# Designing a minibinder against a Nocardia DUF4253 protein

This site posed a problem of mixed chemistry: greasy aromatic, leucine and proline side chains lay among acidic loops and polar helical faces. A binder had to cover the nonpolar patches without stranding the charges beside them. The target was a DUF4253 domain-containing protein from Nocardia otitidiscaviarum, and the binder was a helical, 90-residue miniprotein.

Target sequence: MNLATALAAIDDALDRPFPKEKVDEGCFAADQSGPGCHLLDLACTDDCFDLDDDLEAYWAAQHRYDSDLADLQTALRERWGEGELLTLWGDSDLPPPVQVAEYAPVLRMIADYIPALRIWRRGERWIGVFVGQEDKELPLQLRVAVGLVSELP

Starting binder: MNFTPEQEEFIKDMQEFMYKKVIKFLDELGEEALKKNKYKLASELFYLAWDEGKEEFEEDIEDTGATKEDVKEKLKNKVEQFVLLLLRRR

In silico complex, binder last:
């Protein structure tokens, strides 16, 4: 991963105006933006992995993206401090998307497959980075989430 | 989370160990257990795998100076995601 390019994309996402209506680029694993919400790809795999037959490939992709994520988080920590861990899978009996339904829209989008992410507050916005796979039919992704601090839990 | 290269290497191995454990635990579950809230089930399977993994990798944690809670935080996120993905494919 090109760290400088990823950091520039993060800086742009923090400054980029939120659209007034949801914008979708029209394919799975595409960037998504809307009111109070940016959810952007920094990288994704070409493959969705067949976990019955491709488990080693899945582990290798996870390790590669985890290394990229660690590099990003180190750079962000140097710029902005430790950040904070935002836990989305709490102790409630409710599914996580329901638990976060009244909070930042981007959290509702990722809560069903991302248990937690590290976030940084930058003025009125927050930004987080994470690795995940939303569904068996979608690729593994390294993504950036941006939302409004006023909409955090 | 900043880990040294030595710590990252054992964490990679520990992650794969725990992935294999949750696959085995999931295959051994009966229908009643699979009716649980899948997010809570993923957490339960993580803790079962964590109990085995922390013992298996105890020397690596001690020898590299890793903080057990930092390792747990990273692996909890990864293993719970993996369990949920496995549950959705079934």

All structures, and all judgments of whether binding rose, fell or held, came from computation rather than measurement.

Binder helix 1 lay against target W59 and H63, helix 3 met the region around target W89 and P95, and helix 4 ran from target L85 to K136. Each step changed several binder residues in the current lead, initially the starting design.

## Step 1: Y39F+E80R+F82Y

Binder Y39 touched target W89, P95, P96 and D112. Binder E80 also met W89, and F82 lay against target L55 and Y58. The predicted outcome was a loss of binding. F39 no longer reached D112, R80 stayed on W89, and Y82 traded L55 for a hydrogen bond to target W59. Binder E73, N77 and K78 also lost polar contacts, which may have outweighed the gains.

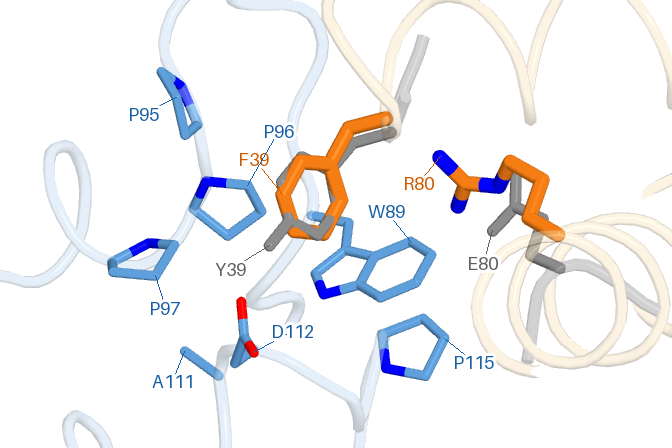
Y39F and E80R near target W89, P95 and D112, with old side chains gray, new ones orange and target residues blue. Dashes in these pictures mark polar contacts in a single prediction; the text counts only contacts that most of the models share.

## Step 2: K20A+K40N+Q81L

Binder K20 rested on target W59, and K40 bonded to target D91 and D93. Binder Q81 touched target P115 and hydrogen-bonded to the V131 backbone. Predicted binding afterward was much weaker, with no reliable pose. Asparagine lacked the charge for a salt bridge and leucine's side chain could not hydrogen-bond, so either loss could have contributed.

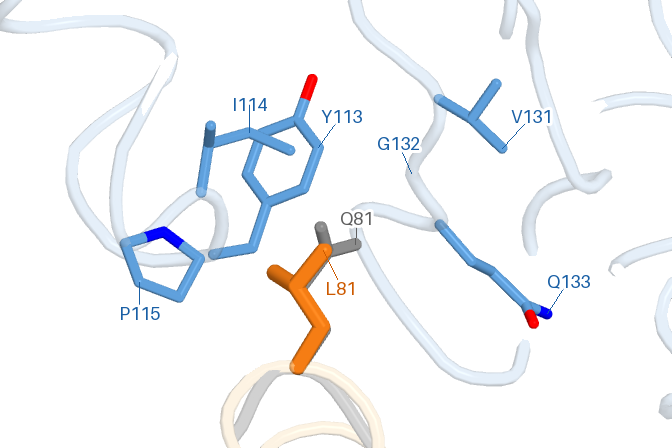
Q81L near target P115 and V131, overlaid on the earlier pose.

## Step 3: M1E+Y19W+K78H

Binder M1 only grazed the target, Y19 leaned on target W59, and K78 bonded to target Q62 and D66. The mutations rendered the modelled binder far less sticky, and its placement was uncertain. Histidine, shorter and mostly neutral, was probably a poor partner for D66.

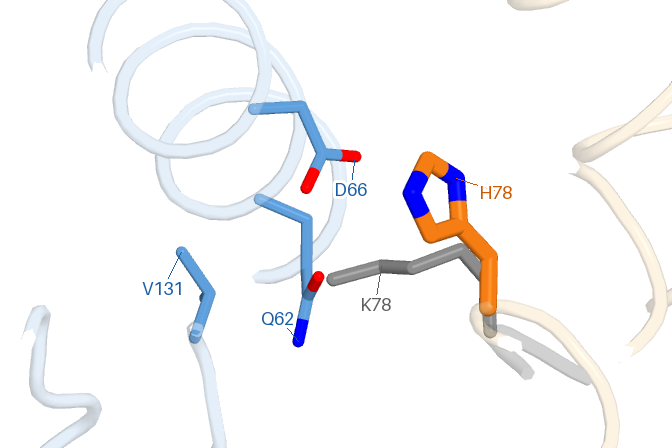
K78H near target Q62 and D66, overlaid on the earlier pose.

## Step 4: E16N+Y19K+A42S

Binder E16 and Y19 both touched target W59, with E16 also hydrogen-bonding to target H63. Binder A42 brushed target W89. The computed verdict was strongly destabilizing for binding. No dependable complex emerged, possibly because W59 lost cover from two neighbors at once.

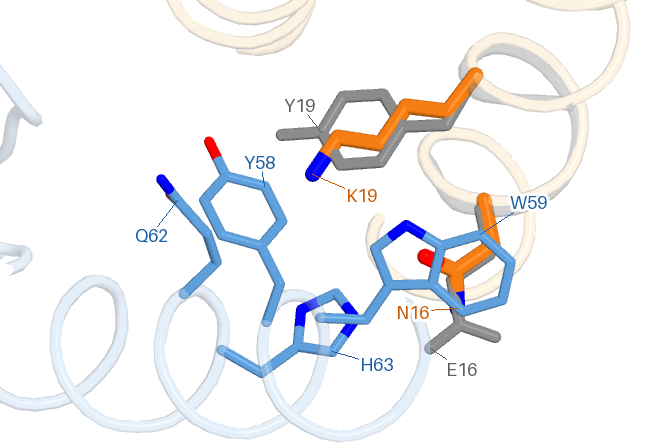
Y19K and E16N near target W59 and H63, overlaid on the earlier pose.

## Step 5: K20L+F82M+L85Y

Binder K20 touched target W59, F82 met target L55 and Y58, and L85 nestled among target L51, Y58, Q133 and D135. The result was a large predicted loss of binding. Without a trustworthy pose, crowding by the larger tyrosine remained only a plausible explanation.

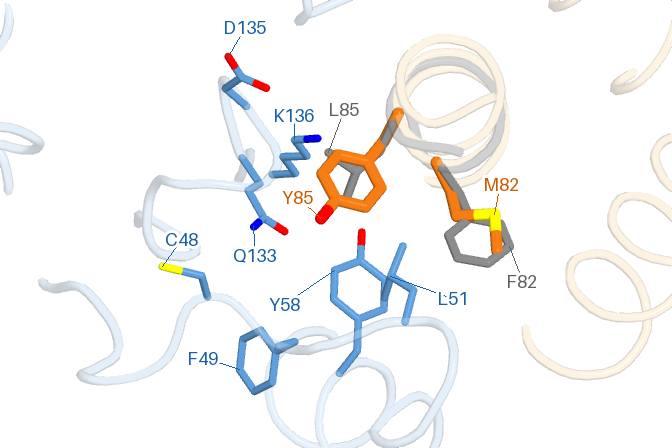
L85Y and F82M near target L51, Y58 and Q133, overlaid on the earlier pose.

## Step 6: Y39A+E80S+R89L

Binder Y39 and E80 shared target W89, while R89 lay against target L51 and K136. Binding was predicted to be far weaker, and the model found no convincing arrangement. The two small replacements may have left W89 and the nearby prolines uncovered.

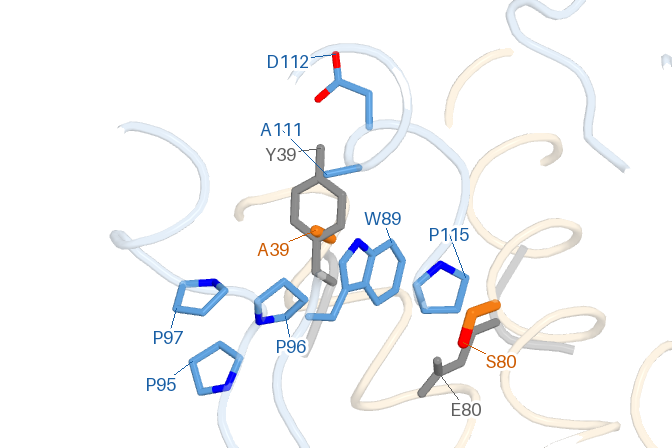
Y39A and E80S near target W89, P95 and P96.

## Step 7: N77D+K78R+L84F

Binder N77 touched target P115 and hydrogen-bonded to the A116 backbone. Binder K78 paired with target D66, and L84 contacted target W89 and Y113. These mutations left the binder much less sticky in the prediction, with no settled pose. Arginine preserved the charge at 78, so its different shape, the new acid at 77 or the ring at 84 could have been responsible.

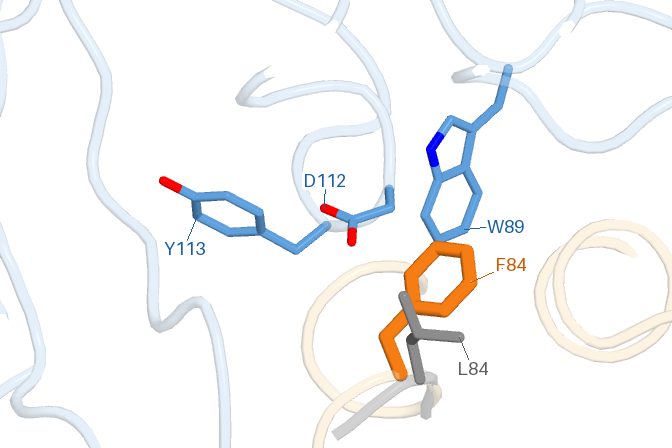
L84F near target W89 and Y113, overlaid on the earlier pose.

## Step 8: E8L+E16N+I23R

Binder E8 and I23 skimmed target A70 and L55, respectively, while E16 engaged target W59 and H63. The predicted effect was severely destabilizing for binding, and the pose was unresolved. E16N recurred from step 4, making the shorter side chain a suspect, though it was never tested alone.

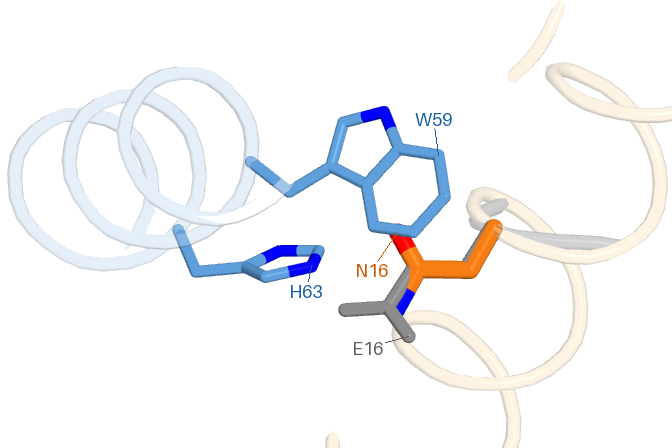
E16N near target W59 and H63, overlaid on the earlier pose.

## Step 9: A42D+E73K+E80G

Binder A42 grazed target W89 and E80 rested on it. Binder E73 touched target L85 and formed a salt bridge with target R118. The outcome was no real change in predicted binding, and the current lead stayed. The pose differed, however: D42 met target L51 and L55 and paired with K136, K73 had no stable contact, and G80 contributed little. The tie therefore said little about tolerance in the original pose.

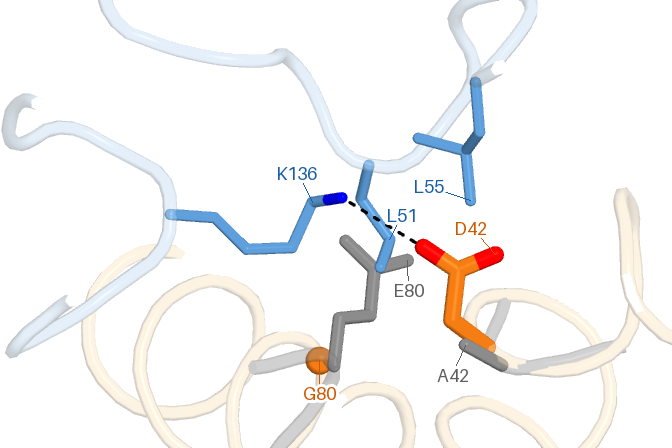
A42D and E80G near target L51, L55 and K136, with the old binder overlaid on the new pose.

## Step 10: Y39K+K78E+L85F

Binder Y39 covered target W89, P95 and P96, K78 paired with target D66, and L85 sat between target L51, Y58, Q133 and D135. Modelled binding was much weaker, with no credible placement. Glutamate could have repelled D66, although losing the ring at 39 or adding one at 85 might also have hurt.

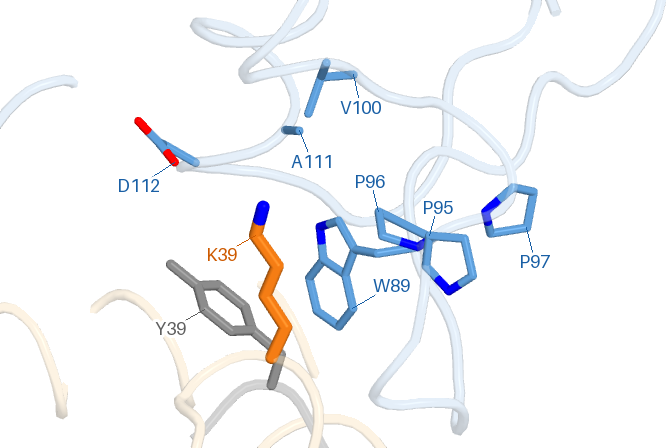
Y39K near target W89, P95, P96 and D112.

## Step 11: K20E+N77I+R88K

Binder K20 touched target W59, N77 met target P115 and the A116 backbone, and R88 bonded to target D112 and E134. Together, the mutations made the binder stickier in the prediction, and all were carried into the current lead.

E20 stayed on W59, I77 replaced the hydrogen bond with packing against A116, and binder E80 gained target P115. K88 kept the D112 salt bridge and E134 backbone bond, lost the D112 backbone bond and added contact with target D135. Nonpolar packing at 77 may have helped, but no mutation could be credited separately.

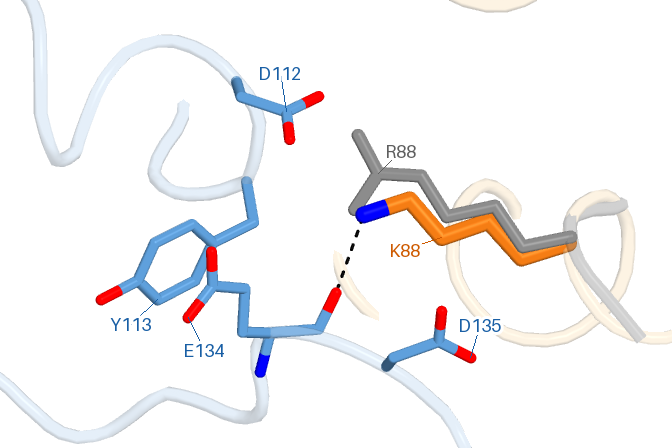
R88K near target D112, E134 and D135.

## Step 12: E20R+I77D+E80R

Binder E20 touched target W59, I77 met target A116, and E80 spanned target W89 and P115. The computed verdict was heavily destabilizing for binding. R20 stayed on W59, D77 shifted to P115, and R80 added a bond to the target G90 backbone. Other contacts came and went, with binder N37 losing target D93. As in step 7, aspartate may have suited the nonpolar surface by position 77 poorly.

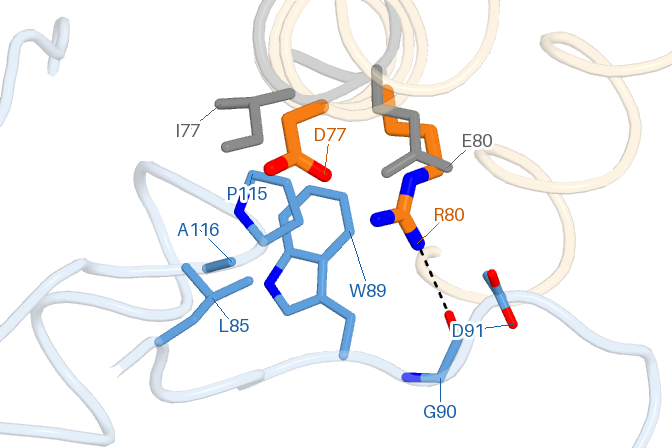
E80R and I77D near target W89, G90, P115 and A116.

## Step 13: E8R+K40A+R89G

Binder E8 grazed target A70, and K40 paired with target D93. In the current lead, R89 touched target L51 and K136 and paired with D52. The outcome was a predicted loss of binding. R8 gained a salt bridge with target D71, but A40 and G89 scarcely reached the target, and binder N37 lost its D93 bond. The new charge pair apparently could not compensate.

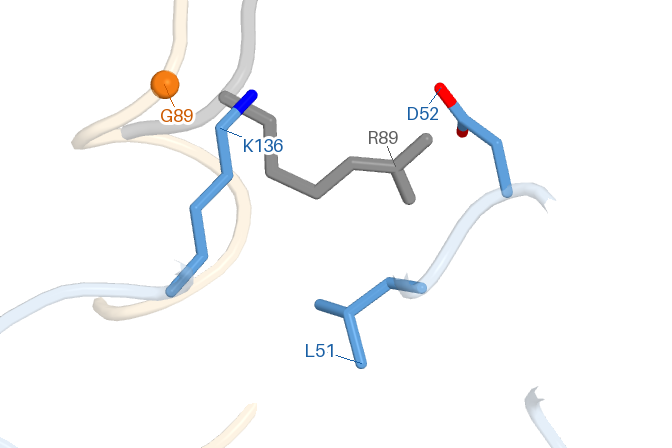
R89G near target L51, D52 and K136.

## Step 14: E16F+E73Y+E80Y

Binder E16 engaged target W59 and H63, E73 met target L85 and R118, and E80 touched target W89 and P115. Predicted binding was weaker. The pose shifted: F16 left H63 and lay on target L55, E56 and W59, Y73 kept L85 without the salt bridge, and Y80 added target G90. The extra aromatic packing may not have repaid the lost polar bonds.

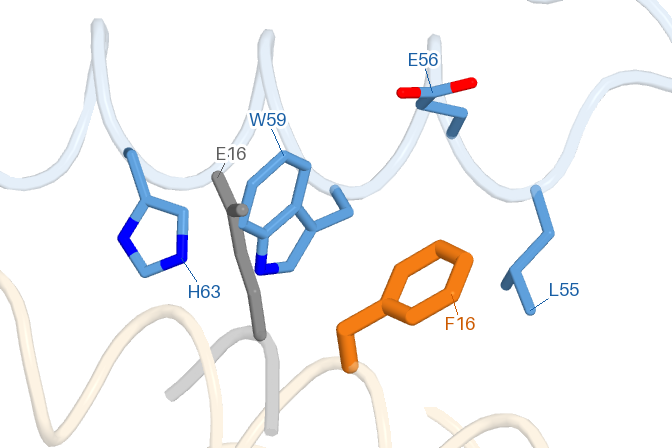
E16F near target L55, E56, W59 and H63.

## Step 15: K12F+Q15T+F17L

Binder K12 and Q15 both rested on target H63, while F17 made no lasting target contact. The mutations rendered the modelled binder stickier, and this variant became the current lead.

F12 spread across target W59, Q62 and H63, T15 moved onto W59, and L17 remained out of contact. Binder E9 took over hydrogen bonding to H63 from E16, and E8 settled on target A70. Binder E20 lost W59, and K78 lost its Q62 bond. A phenyl ring plausibly suited this aromatic patch, though its contribution was not isolated.

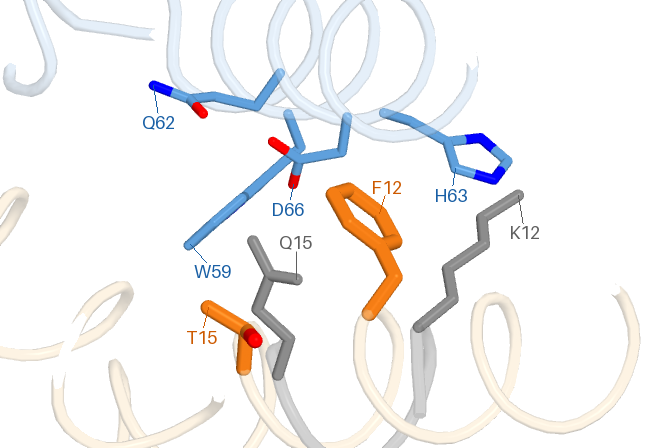
K12F and Q15T near target W59, Q62 and H63.

## What the predictions favored

The best design carried K12F+Q15T+F17L+K20E+N77I+R88K. It had a confidently modelled interface and was predicted to bind better than the start.

Final binder: MNFTPEQEEFIFDMTELMYEKVIKFLDELGEEALKKNKYKLASELFYLAWDEGKEEFEEDIEDTGATKEDVKEKLKIKVEQFVLLLLKRR

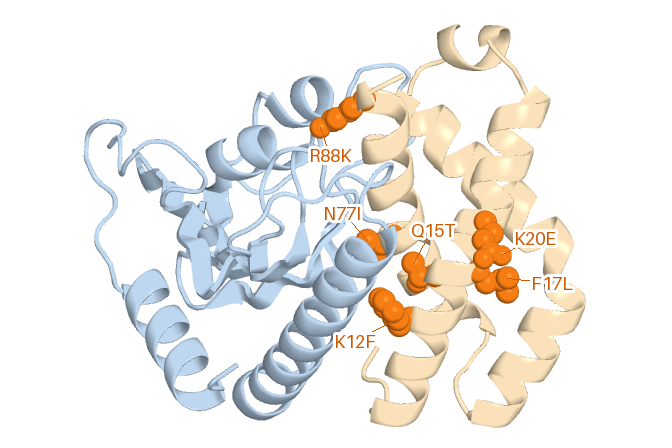
The final complex, with the target pale blue, the binder pale orange and side chains changed from the start as orange spheres.

Because mutations always came in groups, each preference remained an inference. On helix 1, the predictions favored aromatic cover for target W59 from binder F12 and Y19, supported by T15 and E16, with E9 bonding to target H63. Binder Y39 and L84 covered target W89, I77 supplied nonpolar contact with target P115 and A116, and leucine fitted at binder position 85 beside target Y58.

Around that packing, the predictions favored positive side chains at binder positions 40, 78 and 88, facing target D93, D66 and D112. They also favored keeping binder Q81 for its bond to the target V131 backbone. Changes to avoid, all seen in variants with weaker predicted binding, included aspartate at binder position 77, asparagine at 16, arginine at 80, aromatic rings at 84 or 85, and replacement of Y19, Y39, K40, K78 or R89.